Scientist: The target is a response regulatory domain-containing protein from Roseobacteraceae: MVSFHIFENDAFVRGDVIDILQDYFGDFTELTITVADSLTRLADGLRTSAGNRVAILSGTKVQISEFFAFYTPSRDIAYVILEDGEKGLLQAADSISYVHRPFTNESLTAGIKSALSYLHSCH

The starting antibody Fv, with heavy (HC) and light (LC) chains each numbered sequentially, is: VH: DVKLQESGGGLVQPGGSLKLSCAASGFTFSDYHMSWVRQTPEKRLEWVAYILKRGTITYYPDTVKGRFTISRDNAKNTLYLQMNSLKEDTAMYYCARLGYGKGASGGIPVWGAGTTVTVSS VL: DIQMTQSPSSLSASLGGKVTITCKASQDIGDNLAWYQHKPGKGPRLLIHYASTLAPGIPSRFSGSGSGRDYSFSISNLEPEDIATYYCLQNSFTLTFGGGTKLEIK

The predicted pose of the binder on its target:
Amino acid sequence: MVSFHIFENDAFVRGDVIDILQDYFGDFTELTITVADSLTRLADGLRTSAGNRVAILSGTKVQISEFFAFYTPSRDIAYVILEDGEKGLLQAADSISYVHRPFTNESLTAGIKSALSYLHSCH
Amino acid sequence: DVKLQESGGGLVQPGGSLKLSCAASGFTFSDYHMSWVRQTPEKRLEWVAYILKRGTITYYPDTVKGRFTISRDNAKNTLYLQMNSLKEDTAMYYCARLGYGKGASGGIPVWGAGTTVTVSS
Amino acid sequence: DIQMTQSPSSLSASLGGKVTITCKASQDIGDNLAWYQHKPGKGPRLLIHYASTLAPGIPSRFSGSGSGRDYSFSISNLEPEDIATYYCLQNSFTLTFGGGTKLEIK
């Protein structure tokens, strides 16, 4: 079982993320989604949960950098970062996938699949 | 043409109930999240309810939570708002479609013309 | 709850002129802000979303800017059709509209 932890301030984009997750997995009974209202609460939720987790988050470059400075990455956690900026590479890491906003079902699903592949490979 | 048509407004007594409908046409209704927004007599706009495209997840502000229920029938291309225990709810009620499509941050680009609800003794 | 303070509540300006309307949020809303035009008898019209992005079909004489808690909306080259009430909407956690600004053209 994989749980999803979401931080996205834009209420409309967050609705789309949840809907795309529901489309990808079909039945809610196999899918756990937790929504955080801050990056701090996202980090806390990740720390207090167990098993394979995917964190879907957005923020400014500074906020994302601060998030990773205070949170130690785990082999059991993969990340999908929703970004608004121009083309550009943030940190490259196997556990981190980037998805540009605006996104489609296809582009977000591709980011989710990469995160899930990382978790599978770290077994 | 994309169109949202509200109906079901009217005069109702305090404590009463009313169900609003919104007929959607010109787009694939089941692809979009939907909302109700109202304009008070003081000309303030207030978000009332929000429902995801599948109809299983809903959100409400505290002012209407427990009294109002948003729902949708994707087979009939219709959005609903069941309003119970009416009190300071006099307003023009707008049906609204979110976004331009999946994954786009587009605000609330499509609105109906509204239906009026008056709560009066 | 995030509160939105919109200023001014009304204003009057000349054709061809420029006006600016502001919205201040009670906390950082991360550019999750939209601007709407509302005319009697019609539903609101989306002008700008994500603080500064013009909605499709909206003329470039409408503009938005700002970040954090402080946002501005401007109309340049005012035309008679711009007589309306304007609202900001924050969509960061819940949805909160500003109090509105009634624009008249003298």
């Amino acid at each position: 079982m994989v749980s999803f932890h979401i931080f996205e301030n834009d209420a409309f984009v967050r609705g789309d993320v949840i809907d795309i997750l529901q489309d990808y997995f079909g039945d809610f009974t196999e899918l756990t989604i937790t929504v955080a209202d801050s990056l701090t609460r996202l980090a806390d939720g990740l720390r207090t949960s167990a098993g394979n987790r995917v964190a879907i988050l957005s923020g400014t470059k500074v906020q994302i950098s601060e998030f990773f400075a205070f949170y130690t990455p785990s082999r059991d956690i993969a990340y999908v970062i929703l970004e608004d900026g121009e083309k550009g590479l943030l940190q490259a890491a196997d556990s981190i996938s980037y998805v540009h906003r605006p996104f489609t079902n296809e582009s977000l699903t591709a980011g989710i699949k990469s995160a899930l592949s990382y978790l599978h490979s770290c077994h | 043409d994309v169109k949202l048509q509200e109906s079901g407004g009217g005069l109702v007594q305090p404590g009463g109930s009313l169900k609003l409908s919104c007929a959607a046409s010109g787009f694939t209704f089941s692809d979009y999240h939907m909302s109700w927004v109202r304009q008070t007599p003081e000309k303030r706009l207030e978000w009332v309810a929000y429902i995801l495209k599948r109809g299983t997840i809903t959100y409400y502000p505290d002012t209407v939570k427990g009294r109002f229920t948003i729902s949708r029938d994707n087979a009939k291309n219709t959005l609903y708002l069941q309003m119970n225990s009416l009190k300071e709810d006099t307003a023009m009620y707008y049906c609204a479609r979110l976004g331009y499509g999946k994954g786009a941050s587009g605000g609330i680009p499509v609105w109906g013309a509204g239906t009026t609800v008056t709560v009066s003794s | 709850d995030i509160q939105m303070t919109q200023s001014p509540s009304s204003l009057s300006a000349s054709l061809g002129g420029k006006v600016t309307i502001t919205c201040k949020a009670s906390q950082d809303i991360g550019d999750n802000l939209a601007w709407y035009q509302h005319k009697p008898g019609k539903g609101p019209r989306l002008l700008i979303h994500y603080a500064s992005t013009l909605a499709p079909g909206i003329p470039s004489r409408f503009s938005g800017s700002g970040s954090g808690r402080d946002y501005s909306f401007s109309i340049s080259n005012l035309e008679p059709e711009d007589i309306a009430t304007y609202y900001c909407l924050q969509n960061s956690f819940t949805l909160t509209f500003g109090g509105g600004t009634k624009l008249e053209i003298k």

Colleague: All structures and binding changes here are computed by a predictive model, not measured.

Scientist: What happens with HC A104S and G107E plus LC D31N and N91A?

Colleague: Predicted binding is reduced. LC N91 originally hydrogen-bonds to target D10, pairs backbones with target A11 and rests against target F12, while the other three positions make little or no contact. The variant cannot be placed reliably on the target, so its contacts are unknown. The starting design stays.

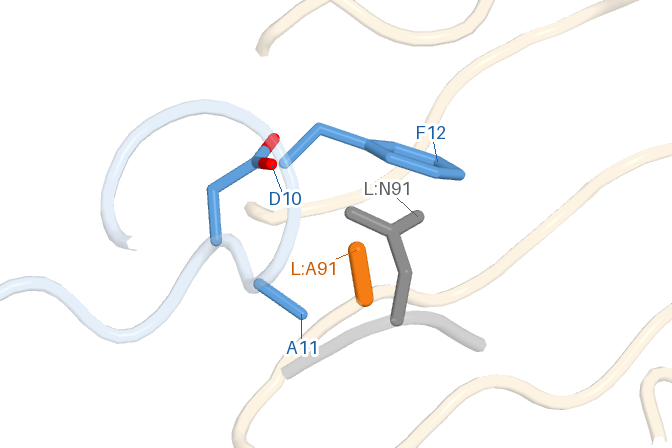
LC N91A beside target D10, A11 and F12, with the old side chain gray, the new one orange and target residues blue. Throughout, dashed lines are the polar contacts of just the one model drawn; some don't hold up in repeat predictions, and the text doesn't count them.

Scientist: What about HC G99R, A104I and S105G with LC N91H?

Colleague: This step is predicted to improve binding greatly, and it becomes the best design so far. HC R99 forms a salt bridge with target D16, where glycine had no stable contact. LC H91 keeps the asparagine's contacts, HC I104 only grazes target D16, and HC G105 gives up serine's hydrogen bond to target D10. The new charge pair is a plausible source of the gain, though no swap is tested alone.

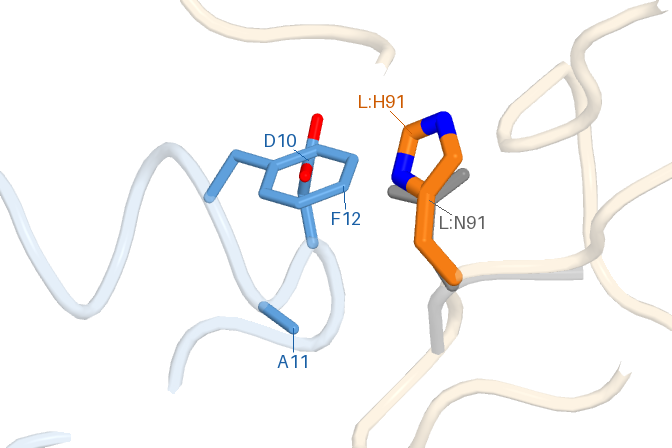
LC N91H with target D10, A11 and F12.

Scientist: On that background, how do HC Y50F and LC S92Q, F93L and L95V fare?

Colleague: They underperform badly in silico and are dropped. LC L93 keeps the backbone hydrogen bonds to target N9 and R14 but loses phenylalanine's packing against target D37. HC F50 loses tyrosine's faint contacts. LC Q92 and L93 now lie against target N9, and LC V95 still meets target F12. Losing the LC F93 ring may matter, but these modest changes do not fully explain so large a drop.

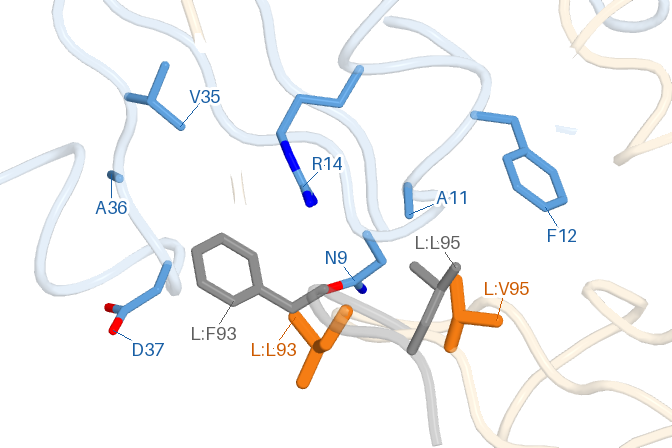
LC F93L and L95V near target N9, F12, R14 and D37.

Scientist: Suppose LC F93L comes with LC Y50S and HC I57S and G107S instead?

Colleague: That is expected to reduce affinity, so it is not kept. LC L93 does reach target D37 this time, but LC S50 loses tyrosine's hydrogen bond to target D10. HC S57 only brushes target Q22, where isoleucine packed, and HC H33 comes away from target G15. Serine may be too short to replace either larger side chain.

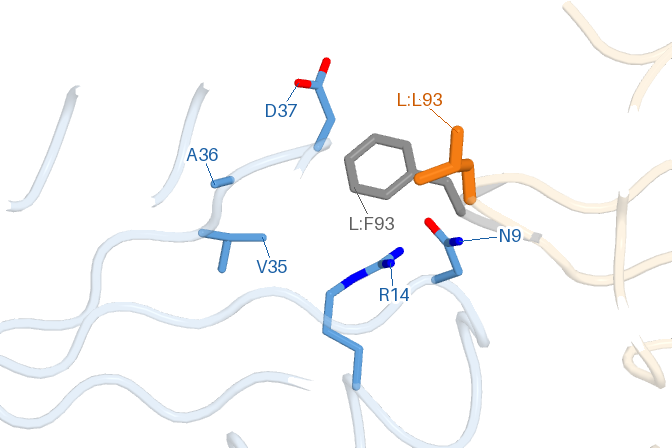
LC F93L among target N9, R14 and D37.

Scientist: And HC I57T and I108L with LC L89N and F93E?

Colleague: Predicted binding is sharply reduced, and the best design so far stands. HC T57 gains a hydrogen bond to target Q22, but HC L108 and LC N89 both lose touch with target F12. LC E93 keeps its bond to target R14 while losing target N9 and D37. Less hydrophobic cover for target F12 and a carboxylate near target D37 could both be costly.

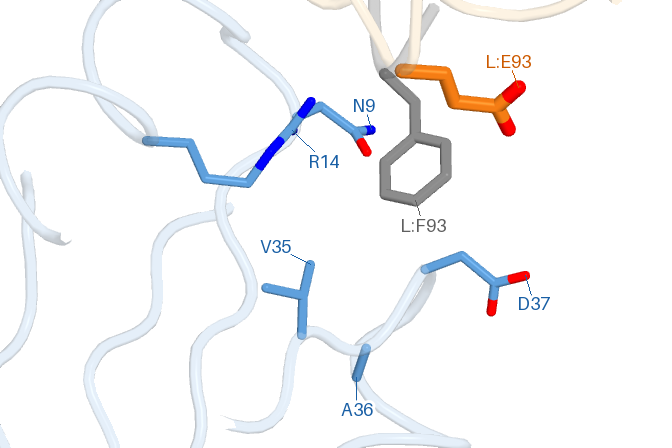
LC F93E alongside target N9, R14 and D37.

Scientist: What do HC G107R and LC Y50W do?

Colleague: The pair is inferior by the score and is set aside. LC W50 still hydrogen-bonds to target D10, and HC R107 skims target F12 as glycine did. Elsewhere, HC I57 gains packing with target I18 while HC H33 loses it with target G15. The extra bulk may shift the fit, but the contacts give no clear cause.

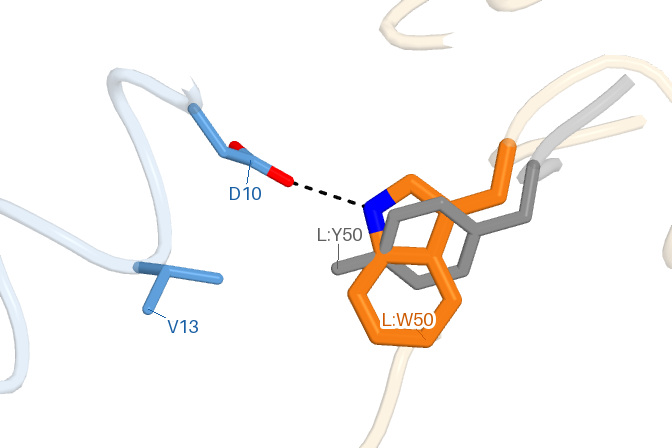
LC Y50W next to target D10 and V13.

Scientist: How about HC R54M with LC H91A?

Colleague: This is predicted to impair binding severely, so neither swap stays. HC R54 lies against target Q22 and forms salt bridges with target D23 and D27, which neutral methionine cannot do. Alanine lacks the ring and polar atoms that LC H91 offers target F12 and D10. No dependable complex emerges, and either loss could be responsible.

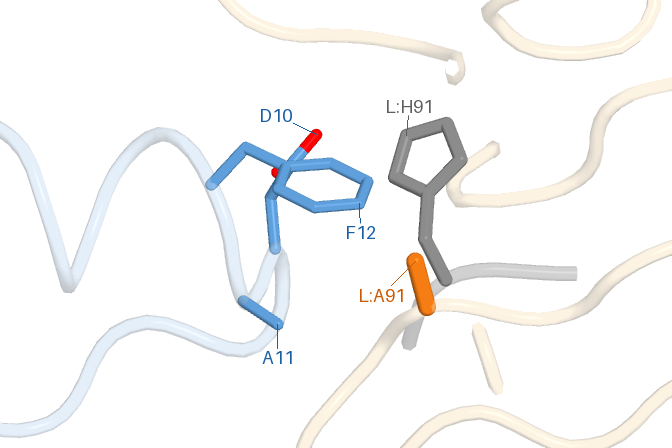
LC H91A facing target D10, A11 and F12.

Scientist: What comes of HC K102R and G103V?

Colleague: They are expected to enhance affinity, and both join the best design so far. HC K102 only grazed target F103, whereas arginine forms a salt bridge with target E106. HC V103 makes light contacts, as glycine did, but its neighbours engage more. HC I104 packs against target D16 and pairs backbones with target F103, and HC R99 hydrogen-bonds to target N105. The new charge pair and the less flexible valine may together settle this CDR-H3 loop.

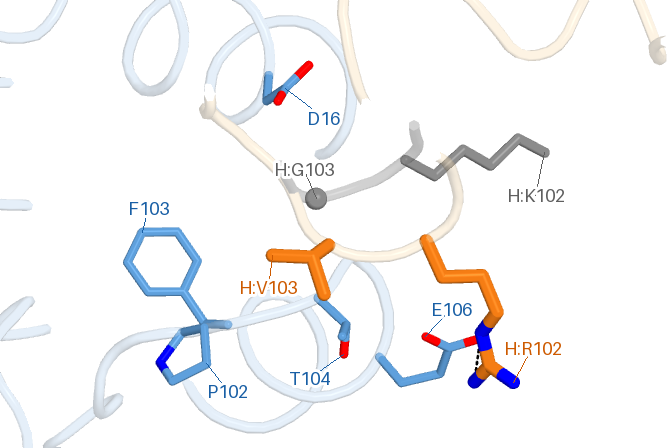
HC K102R and G103V near target P102, F103, T104 and E106.

Scientist: From there, what about HC R102K, I104L and G107E with LC H91S?

Colleague: The variant is far inferior by the score and is discarded. The swaps alter the arginine that pairs with target E106, the isoleucine nestled against target D16, F103, T104 and L108, and the histidine that bonds to target D10. Even similar side chains differ in shape and reach, but without a trustworthy structure the cause stays open.

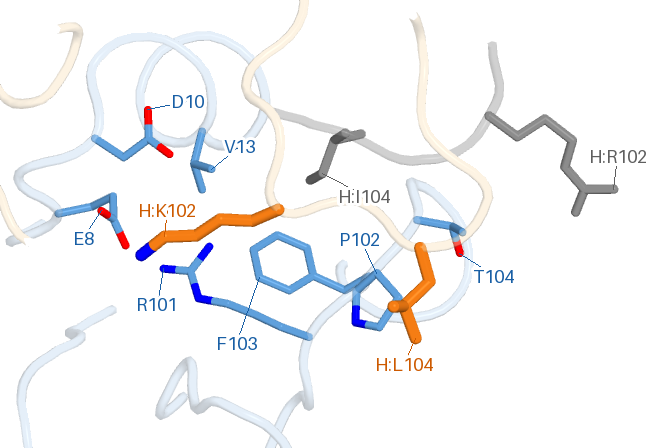
HC I104L and R102K laid onto the earlier design's pose, near target V13, P102, F103 and T104.

Scientist: How do HC G105D and LC Y50E compare?

Colleague: They underperform in silico and are not carried forward. HC D105 loses glycine's backbone hydrogen bond to target D16, and LC E50 loses tyrosine's bond and packing with target D10. The salt bridge from HC R102 to target E106 also goes, as do some HC R99 contacts. Both swaps put an acid near a target aspartate, so repulsion is a reasonable inference.

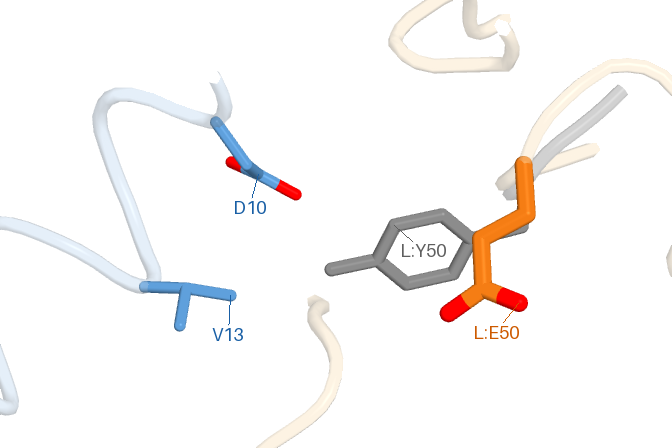
LC Y50E with target D10 and V13.

Scientist: And HC R102W together with LC H91K?

Colleague: These are expected to reduce affinity greatly, leaving the best design so far in place. Tryptophan cannot reproduce the salt bridge to target E106. Lysine might seem suited to target D10, but it lacks the compact ring that LC H91 sets against target F12. That is only chemical reasoning, since the variant's placement is uncertain.

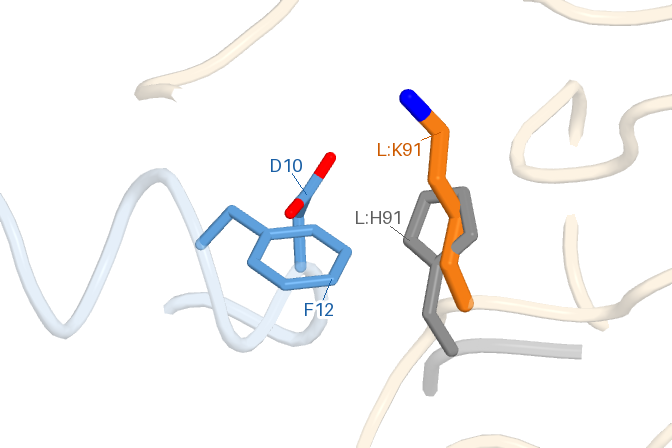
LC H91K beside target D10 and F12.

Scientist: What is the effect of HC R99D and I108P?

Colleague: Predicted binding is reduced, so both are dropped. HC P108 still packs against target F12, but HC D99 loses arginine's links to target D16 and N105. HC R102 loses its salt bridge and HC I104 its backbone pairing, although HC Y100 picks up target D16 and D19. Reversing the charge beside target D16 probably rearranges the loop, and proline may contribute.

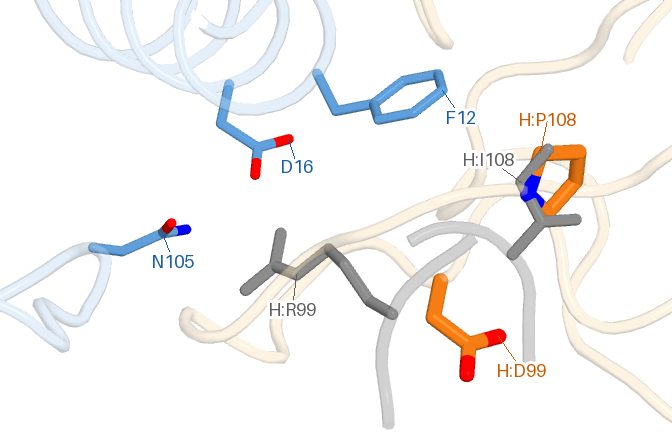
HC R99D and I108P with target F12, D16 and N105.

Scientist: What if the swaps are HC G107H and LC F93G?

Colleague: That step underperforms by a wide margin in silico and is not kept. Glycine removes the LC F93 ring that lies against target N9 and D37, and may loosen a backbone that bonds to the target. Histidine adds bulk where HC G107 sits close to target F12. The modelled complex is too uncertain to separate these effects.

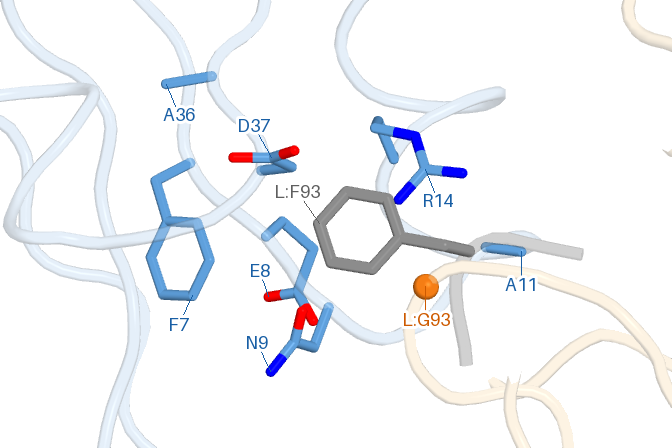
LC F93G amid target N9, R14, A36 and D37.

Scientist: And LC S92I with LC F93A?

Colleague: They are predicted to impair binding, and neither is retained. LC A93 preserves the backbone bonds to target N9 and R14 but loses the ring's packing against target N9 and D37. LC I92 adds packing against target N9, apparently without making up the difference. This suggests that the LC F93 side chain matters as well as its backbone.

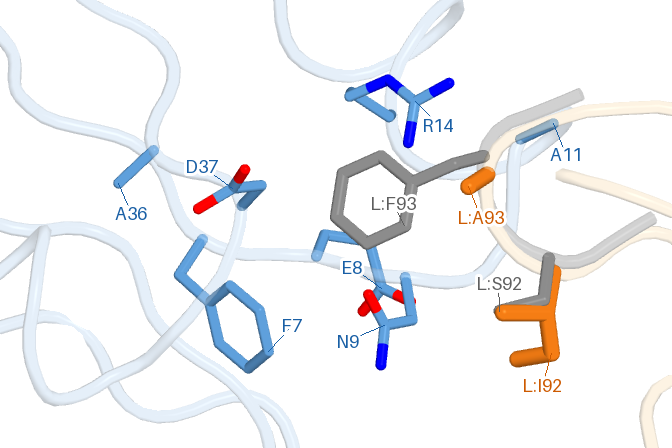
LC F93A and S92I near target N9, R14 and D37.

Scientist: How do HC K53R and I57V turn out?

Colleague: Predicted binding is improved, and both swaps are kept. HC R53 makes the same salt bridges to target D19 and D23 as lysine, and HC V57 brushes target I18 and Q22 as isoleucine did. Arginine's broad charged group may span the two carboxylates more comfortably, but the contacts themselves do not explain the gain.

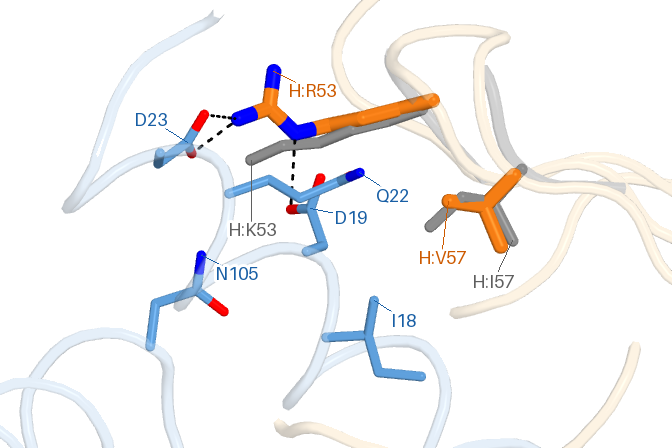
HC K53R and I57V beside target I18, D19, Q22 and D23.

Scientist: With those in place, what about HC R53F, R99D and I104F plus LC L95Y?

Colleague: The result is far inferior by the score and is discarded. It removes the arginines that pair with target D16, D19 and D23. It also puts larger rings where HC I104 fits among target V13, F103 and L108, and where LC L95 meets target F12. Lost charge pairing and crowding are both plausible, though no reliable structure is available to show them.

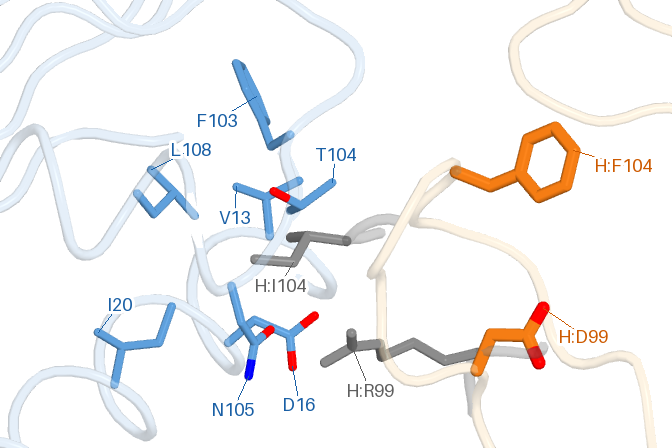
HC I104F and R99D laid onto the earlier design's pose, near target V13, D16, F103 and L108.

Scientist: Which design is best overall?

Colleague: The one carrying HC K53R, I57V, G99R, K102R, G103V, A104I and S105G with LC N91H. Its predicted binding is far better than the start's, and its interface is modelled with confidence: VH: DVKLQESGGGLVQPGGSLKLSCAASGFTFSDYHMSWVRQTPEKRLEWVAYILRRGTVTYYPDTVKGRFTISRDNAKNTLYLQMNSLKEDTAMYYCARLRYGRVIGGGIPVWGAGTTVTVSS VL: DIQMTQSPSSLSASLGGKVTITCKASQDIGDNLAWYQHKPGKGPRLLIHYASTLAPGIPSRFSGSGSGRDYSFSISNLEPEDIATYYCLQHSFTLTFGGGTKLEIK

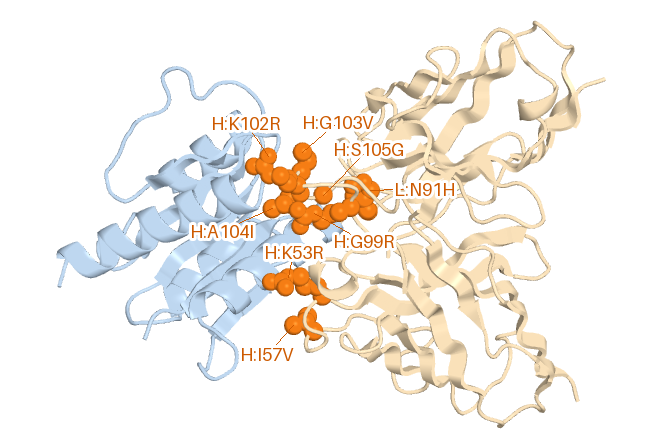
The whole final complex, with the target pale blue, the binder pale orange and side chains that differ from the start as orange spheres.

Scientist: So what does this target want from a binder?

Colleague: The predictions favor positive charge facing its acidic helices: HC R99 at target D16, HC R53 and R54 across target D19, D23 and the nearby loop residue D27, and HC R102 at target E106.

They also favor aliphatic side chains around target F12, supplied by HC L98, HC I108 and LC L95. Polar rings at LC H91 and Y50 hydrogen-bond to target D10, while LC F93 combines backbone bonds with aromatic packing against target N9 and D37. Branched hydrophobic residues at HC V103 and I104 suit the target loop around P102 and F103.

They disfavor acids near the target's aspartates, and every variant replacing HC G107, LC Y50 or LC F93 fares worse. So does every variant with alanine, serine or lysine at LC position 91. Because the swaps always come in groups, these preferences are inferences from recurring patterns rather than isolated effects.